# Designing a minibinder against an enterococcal YxeA family protein

The target was a YxeA family protein from Enterococcus, possibly a single domain of it, and the binder was an 88-residue helical miniprotein.

Target sequence: MKKIIFTALPFLLASGGIFYWYHDNYGTNDYYTKINQAGTRTYIGEGAGHKVYKYRYKLASFNACGEELDIDFNSRKDHPMKKDAYLIVHVNHKKGVMGWEEIAKSQLPKKAENHLN

Starting binder sequence: DKTLKEIKRNLEEIKFIIKFSGRTYGQQEALDIIEKIIKIIDKSGDKEYKKIFDLLDEIYDLFDDEEGYEEAEELILEAIKEARRLLQ

Computed backbone of the complex, before any changes:
């Protein structure tokens, strides 16, 4: 019993370190936001006489615990995103926003909804 | 030639991201690479890239939902095919 615990502890610590490193570099945490501002329309370039634009959003977001994070992401549409749309945003703390999806208001965690109302 | 090879390399990278990272983890990176290619085409001024440009413009618009993201995989393959044709 004691020998098993003694030999297992170094592996648990190493596994914890590997898990932390993996999560820190590749994992995301979910944040929630509301499109409550017009995006910034930014010119990208032109080809064959056709101009291309994107919309950039800098918004406050909140996780399921109500903790705030400022986010910065792009959407490419022929128009800005719909005002008052709600998003889930997948954030890596080193890489920033990796992706986002539109969600219904009913899908918001209560603590995030309280901040976004 | 050199410009076209760079365009093709970036198209292959977009394909990899779409296929292996999915929309959740690859959306913003794929958009950034598409923007890079659009800027390369714009700087070149060459009309021979028109089809690649038009396909990228369509792909760019598709990334805002899951159905569009899946459709983009087919279009990126078409863009790569065009790049190969121009390299011949």
């Amino acid at each position: 019993m004691k020998k098993i615990i003694f030999t297992a502890l170094p592996f648990l610590l190493a596994s914890g370190g590997i898990f932390y490193w993996y999560h820190d570099n590749y994992g995301t945490n979910d944040y929630y936001t509301k499109i409550n501002q017009a995006g910034t329309r930014t010119y990208i370039g032109e080809g064959a006489g056709h101009k291309v634009y994107k919309y950039r959003y800098k918004l406050a977001s909140f996780n399921a615990c109500g903790e705030e994070l400022d986010i910065d992401f792009n959407s490419r549409k022929d128009h800005p995103m719909k005002k008052d749309a709600y998003l889930i945003v997948h954030v890596n703390h080193k890489k920033g926003v990796m992706g986002w999806e539109e969600i219904a208001k009913s899908q918001l965690p209560k603590k995030a909804e309280n901040h976004l109302n | 030639d050199k410009t076209l090879k760079e365009i093709k390399r970036n198209l292959e990278e977009i394909k990899f991201i779409i296929k292996f990272s999915g929309r959740t983890y690859g959306q913003q990176e794929a958009l950034d690479i598409i923007e890079k290619i659009i800027k390369i085409i714009d700087k070149s001024g060459d009309k021979e890239y028109k089809k690649i440009f038009d396909l990228l413009d369509e792909i760019y618009d598709l990334f805002d939902d899951e159905e569009g993201y899946e459709e983009a995989e087919e279009l990126i393959l078409e863009a790569i095919k065009e790049a190969r044709r121009l390299l011949q």

The target's site was mostly strand, including Y43 to G47, H50, V52, K54, F73, N74 and V97 to E101. It was bordered by helical W21, Y22 and Y26 and by loop residues T28, A48, R76 and K77. The starting binder met it with its second and third helices and the loop following its first.

All structures and binding outcomes here were predicted by computer, and none was measured. Every replacement was made in the binder, on the running best at the time.

## 1. G26N, Q28K and E35G

These three replacements in helix 2 were predicted to weaken binding severely. No reliable bound arrangement emerged. Originally, binder G26 had only grazed target M98, while Q28 had rested against target F73, V97 and M98 and hydrogen-bonded to the backbones of N74 and M98. Binder E35 had touched target I44 and formed a salt bridge with K54. Disturbing either anchor could have been costly, as could placing a flexible glycine in a helix. The starting binder remained the running best.

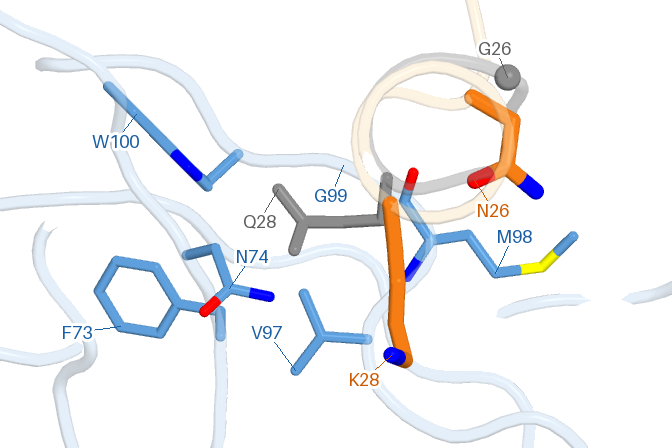
Q28K and G26N laid onto the earlier pose near target F73, N74 and M98, with old side chains gray, new ones orange and target residues blue. Each close-up shows one of several predicted models, with close polar atoms joined by dashes; a bond that most other predictions lack is treated as absent in the text.

## 2. Y25H

Y25H, in the loop, left predicted binding about the same. Histidine kept the tyrosine's contact with target T28 and added a hydrogen bond to it, while binder D64 lost one to target S75. The smaller, more polar ring brought no net benefit and was not kept.

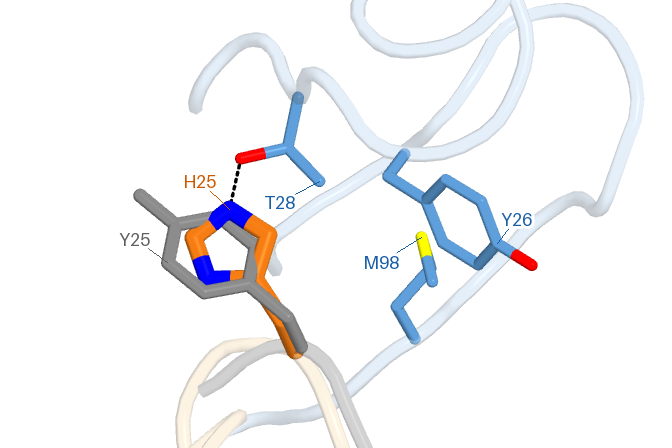
Y25H beside target Y26, T28 and M98.

## 3. D54Y and Y60F

The helix 3 pair D54Y and Y60F came out ahead in the prediction. Binder D54 had made no lasting contact, whereas tyrosine reached target A48. Binder F60 retained the old tyrosine's contacts with target I44 and R76 and added K54 and K77, whose long side chains offer nonpolar surface. Either gain in packing may have mattered, and both replacements entered the running best.

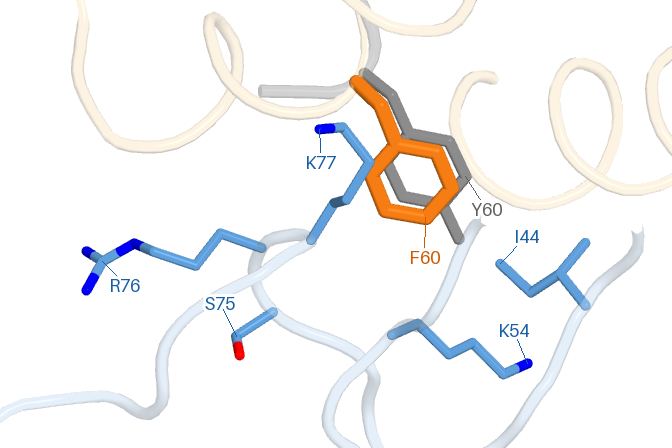
Y60F among target I44, K54, R76 and K77.

## 4. Y25L and E35S

Together, Y25L and E35S were predicted to destabilize the complex greatly, and were discarded. The binder could no longer be placed with confidence. Its loop had already tolerated losing Y25, which suggested that position 35 was the problem: serine is too short and lacks the charge to replace the salt bridge with target K54. Design 1 had also removed E35, though neither design changed it alone.

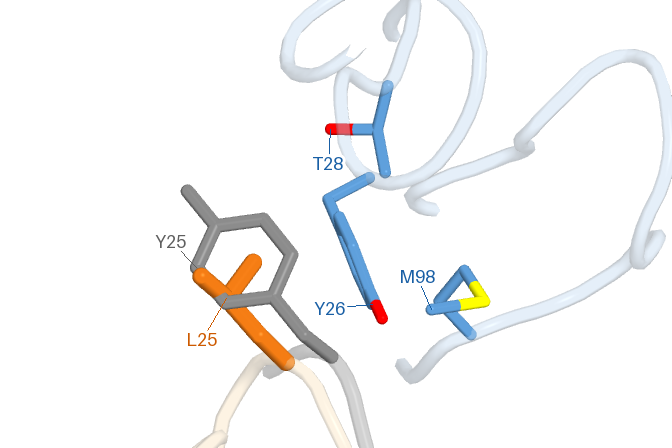
Y25L near target Y26, T28 and M98.

## 5. L31Y

With L31Y in helix 2, predicted binding was essentially unchanged. Leucine had just brushed target N74 and S75, and the larger tyrosine lay against both. That closer fit earned no clear advantage, so the running best kept its leucine.

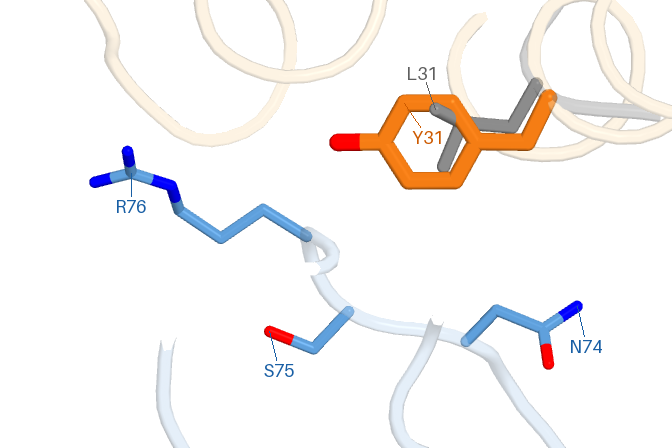
L31Y beside target N74, S75 and R76.

## 6. L31I and D42A

Combining L31I and D42A in helix 2 was expected to hurt binding. Binder I31 settled against target N74, but A42 hardly reached target E46. The aspartate had covered both G45 and E46 and hydrogen-bonded to the E46 backbone, so thinner coverage of this strand was a plausible cause. Neither replacement was retained.

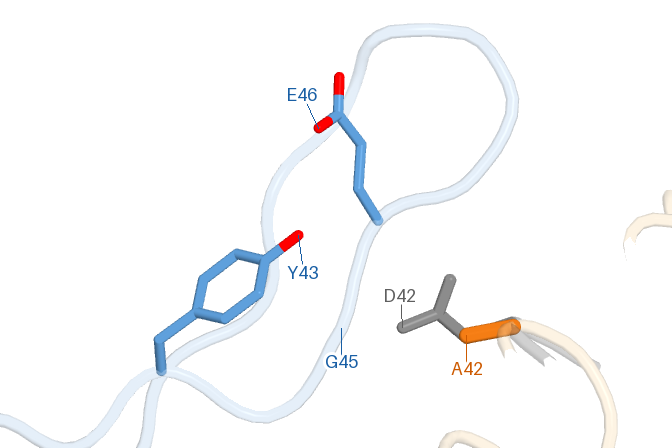
D42A next to target Y43, G45 and E46.

## 7. S21I, Y25I and K50D

The design carrying S21I, Y25I and K50D was predicted to strengthen binding. In helix 1, binder S21 had made no persistent contact, but isoleucine met target Y26. Loop position 25 moved from target T28 to the same ring, while D50 in helix 3 touched target A48 as lysine had. Two hydrophobic side chains against an aromatic ring may have outweighed binder T24's lost hydrogen bonds to target G99 and E101. All three replacements were carried forward.

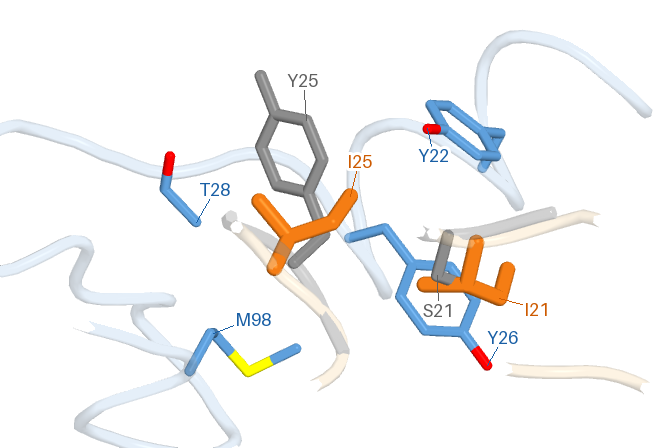
Y25I and S21I near target Y22, Y26, T28 and M98.

## 8. L31Y

Made on the new running best, L31Y was expected to help and was adopted. Here the leucine had no steady partner, and tyrosine reached target N74. Binder T24 regained its hydrogen bond to target E101, although D42 lost its bond to the target E46 backbone and F60 left target I44. The contrast with design 5 suggested that a replacement's value depended on the surrounding sequence.

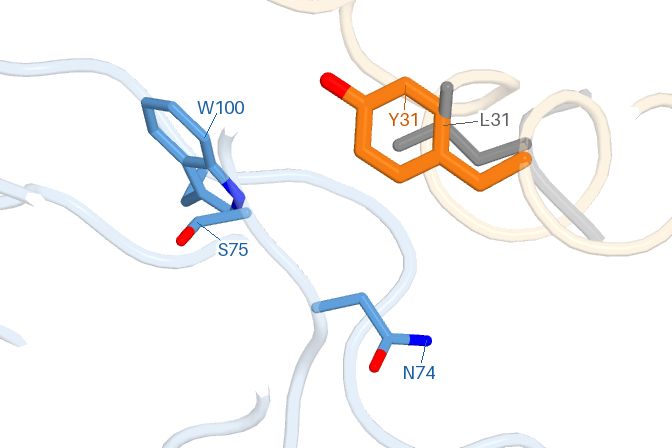
L31Y with target N74, S75 and W100.

## 9. I25K and Q27M

I25K with Q27M made little difference to the prediction. Binder I25, by now only skimming target M98, gave way to a lysine against target T28. At the start of helix 2, methionine kept glutamine's backbone hydrogen bond to target M98 and its packing on G99 and W100, but lost both hydrogen bonds to W100. Those bonds therefore looked dispensable. The running best stood.

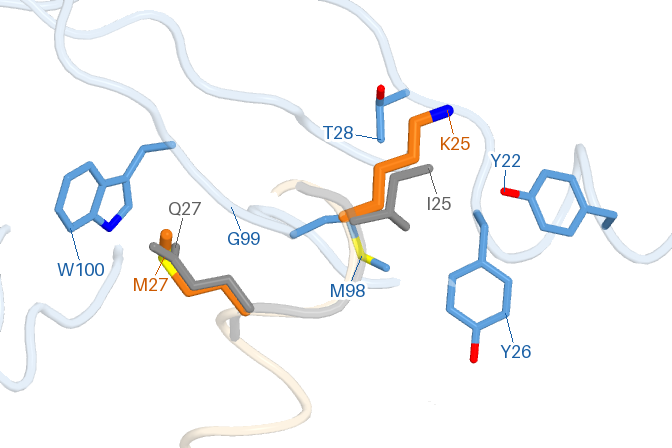
Q27M and I25K near target Y26, T28, M98, G99 and W100.

## 10. I25V and Y54L

Predicted binding held roughly level with I25V and Y54L. Binder V25 lay against target Y26, while L54 kept target A48 but gave up the tyrosine's contact with H50. New packing from binder F60 onto target I44 and V52 may have compensated. Neither replacement was taken up.

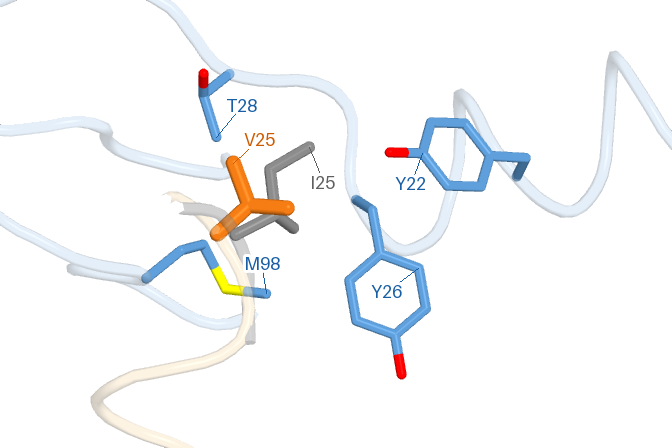
I25V near target Y22, Y26, T28 and M98.

## 11. D42I, Y54A and F60L

This design combined D42I, Y54A and F60L, and came out far behind in the prediction. Binder I42 kept target G45 but lost E46, A54 no longer reached target A48 or H50, and L60 touched target R76 instead of K77. Binder I38 also left target I44 and G45. Removing the aspartate ended a like-charge encounter with target E46, but the broad loss of packing probably counted for more. The set was dropped.

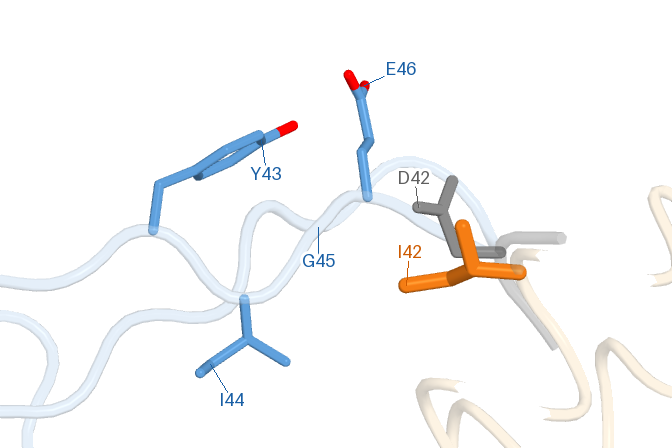
D42I alongside target Y43, I44, G45 and E46.

## 12. Q27M and F60A

Pairing Q27M with F60A was predicted to stabilize the complex, giving a new running best. Methionine again held the backbone bond to target M98 and lay against G99 and W100, a nonpolar chain suited to tryptophan's ring. Binder A60 gave up target K77 and scarcely touched R76, while Y31 gained contact with R76 and I25 with target H90. Removing the phenyl ring may have let its neighbours settle, but neither replacement was tested alone.

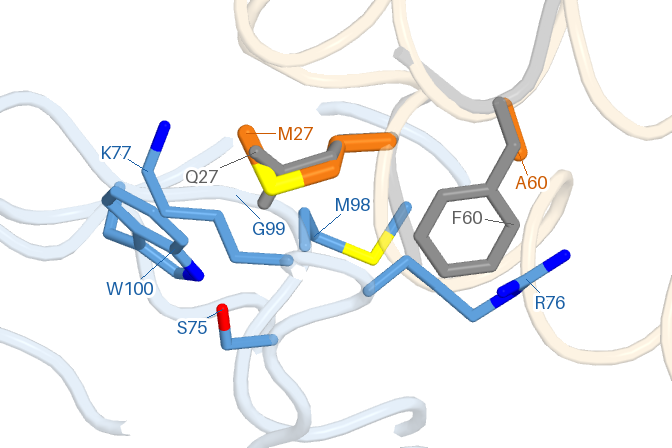
Q27M and F60A with target R76, K77, M98, G99 and W100.

## 13. E29W and A60D

E29W and A60D were predicted to weaken binding and were not kept. In helix 2, binder E29 had packed against target Y26, hydrogen-bonded to it and formed a salt bridge with K95. Tryptophan replaced none of this, and binder F16 and I21 lost their contacts with target W21 and Y26, respectively. Although binder D60 reached target R76, the loosened hold on the target's helix likely dominated.

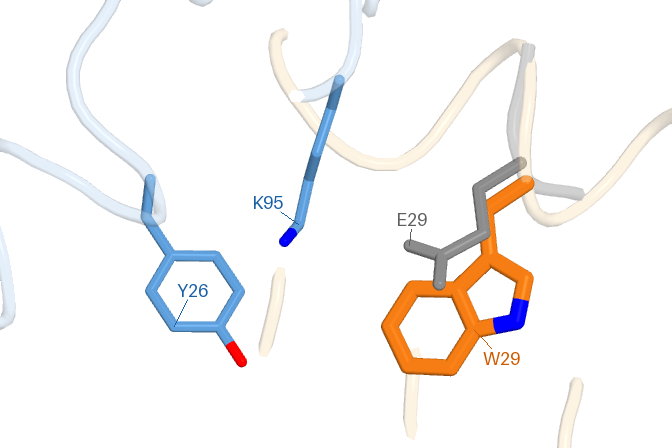
E29W near target Y26 and K95.

## 14. R23L, I38E and A60Q

The prediction put R23L, I38E and A60Q behind the running best, which stayed in place. Binder L23 lost the arginine's faint contact with target E101, and Q60 gained a hydrogen bond to target K54. In helix 2, binder I38 had covered target I44, G45 and V52, which glutamate only grazed. A charge facing that nonpolar patch was the likeliest liability.

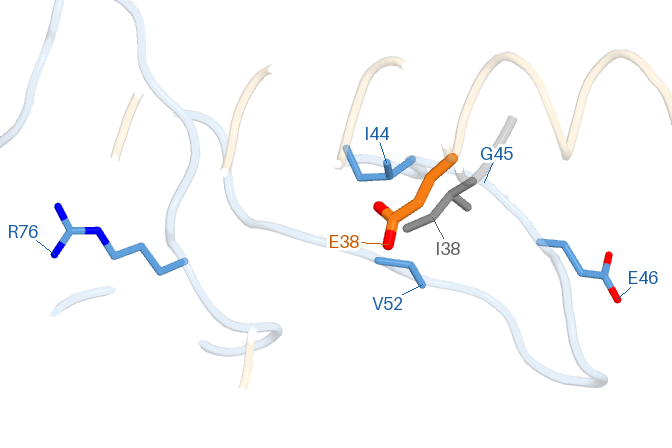
I38E facing target I44, G45, E46 and V52.

## 15. I21V

Trimming helix 1 with I21V was expected neither to help nor to hurt. Valine kept target Y26 but lost Y22, which instead took a hydrogen bond from the backbone of binder F20. A smaller hydrophobic residue seemed adequate, but the running best retained isoleucine.

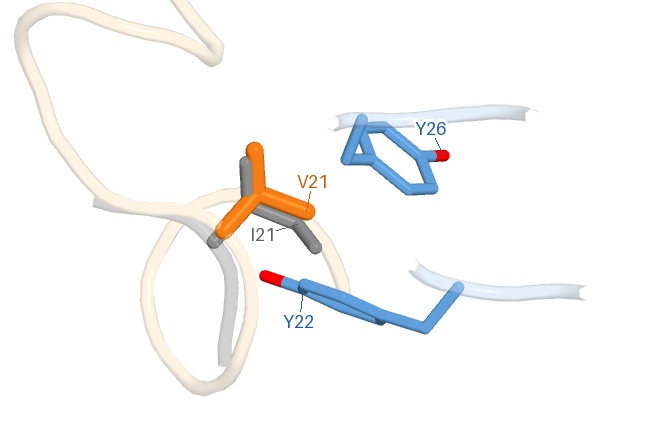
I21V beside target Y22 and Y26.

## 16. S44A

The single replacement S44A, in helix 2, was predicted to weaken binding drastically and was rejected. No dependable complex was obtained, even though binder S44 had made no steady contact with the target. The contacts did not explain this result, and a role within the binder's own fold remained conjecture.

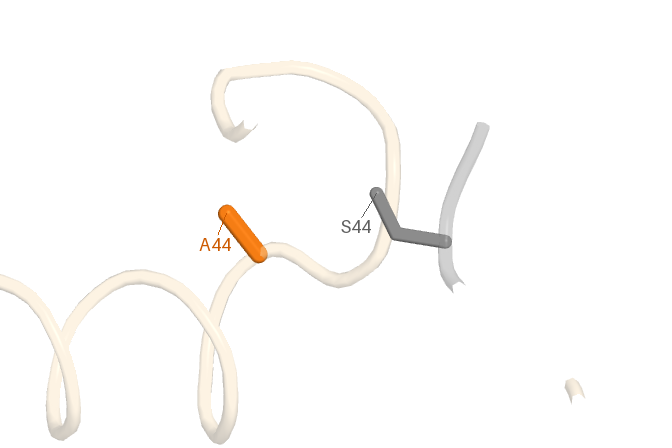
S44A laid onto the earlier design's pose, with no target residue close enough to draw.

## 17. D50K and F53Y

D50K and F53Y in helix 3 were expected to hurt considerably. Binder K50 touched target A48 just as aspartate had. Binder Y53 kept target G47, A48 and V52 but lost H50, and distant contacts with target W21, Y26 and H90 also disappeared. The added hydroxyl may have fitted poorly and shifted the binder, although the charge reversal could have contributed. Both replacements were set aside.

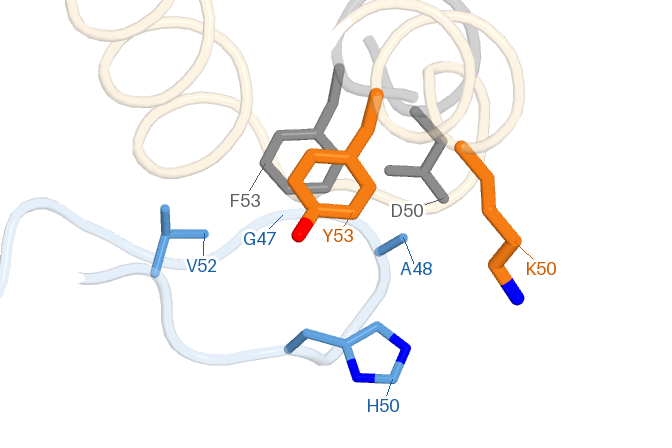
F53Y and D50K near target G47, A48, H50 and V52.

## What the predictions favored

Design 12 was the overall best, with a confidently modelled interface and far stronger predicted binding than the start. It carried S21I, Y25I, Q27M, L31Y, K50D, D54Y and Y60A.

Final binder sequence: DKTLKEIKRNLEEIKFIIKFIGRTIGMQEAYDIIEKIIKIIDKSGDKEYDKIFYLLDEIADLFDDEEGYEEAEELILEAIKEARRLLQ

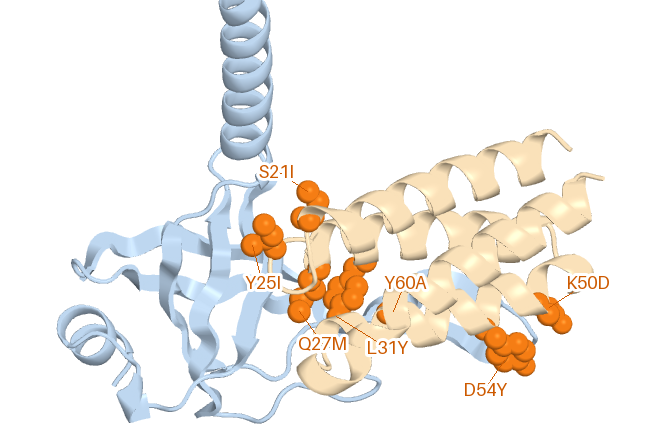
The final complex, with the target pale blue, the binder pale orange and side chains changed from the start as orange spheres.

The predictions favored nonpolar coverage of the target's strands: binder I38 over target I44, G45 and V52, and binder F53 over target G47, A48, H50 and V52. Binder M27 and Q28 hydrogen-bonded backbone to backbone with target M98, with the methionine against target W100. A branched hydrophobic residue at binder position 21 suited target Y26, and tyrosines at 31 and 54 reached target N74 and H50, respectively.

Acidic binder residues complemented the target's basic ones, pairing E29 with K95, E35 with K54, D57 with R76 and D64 with K77. Binder position 25 accepted varied side chains, and position 60 did not need a ring.

The predictions disfavored designs that removed binder E29, E35 or D42, put a charge at 38, or combined tyrosine at 53 with lysine at 50. Those warnings all came from grouped replacements, so individual blame remained uncertain. Only S44A incurred a large predicted loss by itself, favoring retention of binder S44 despite its lack of steady target contact.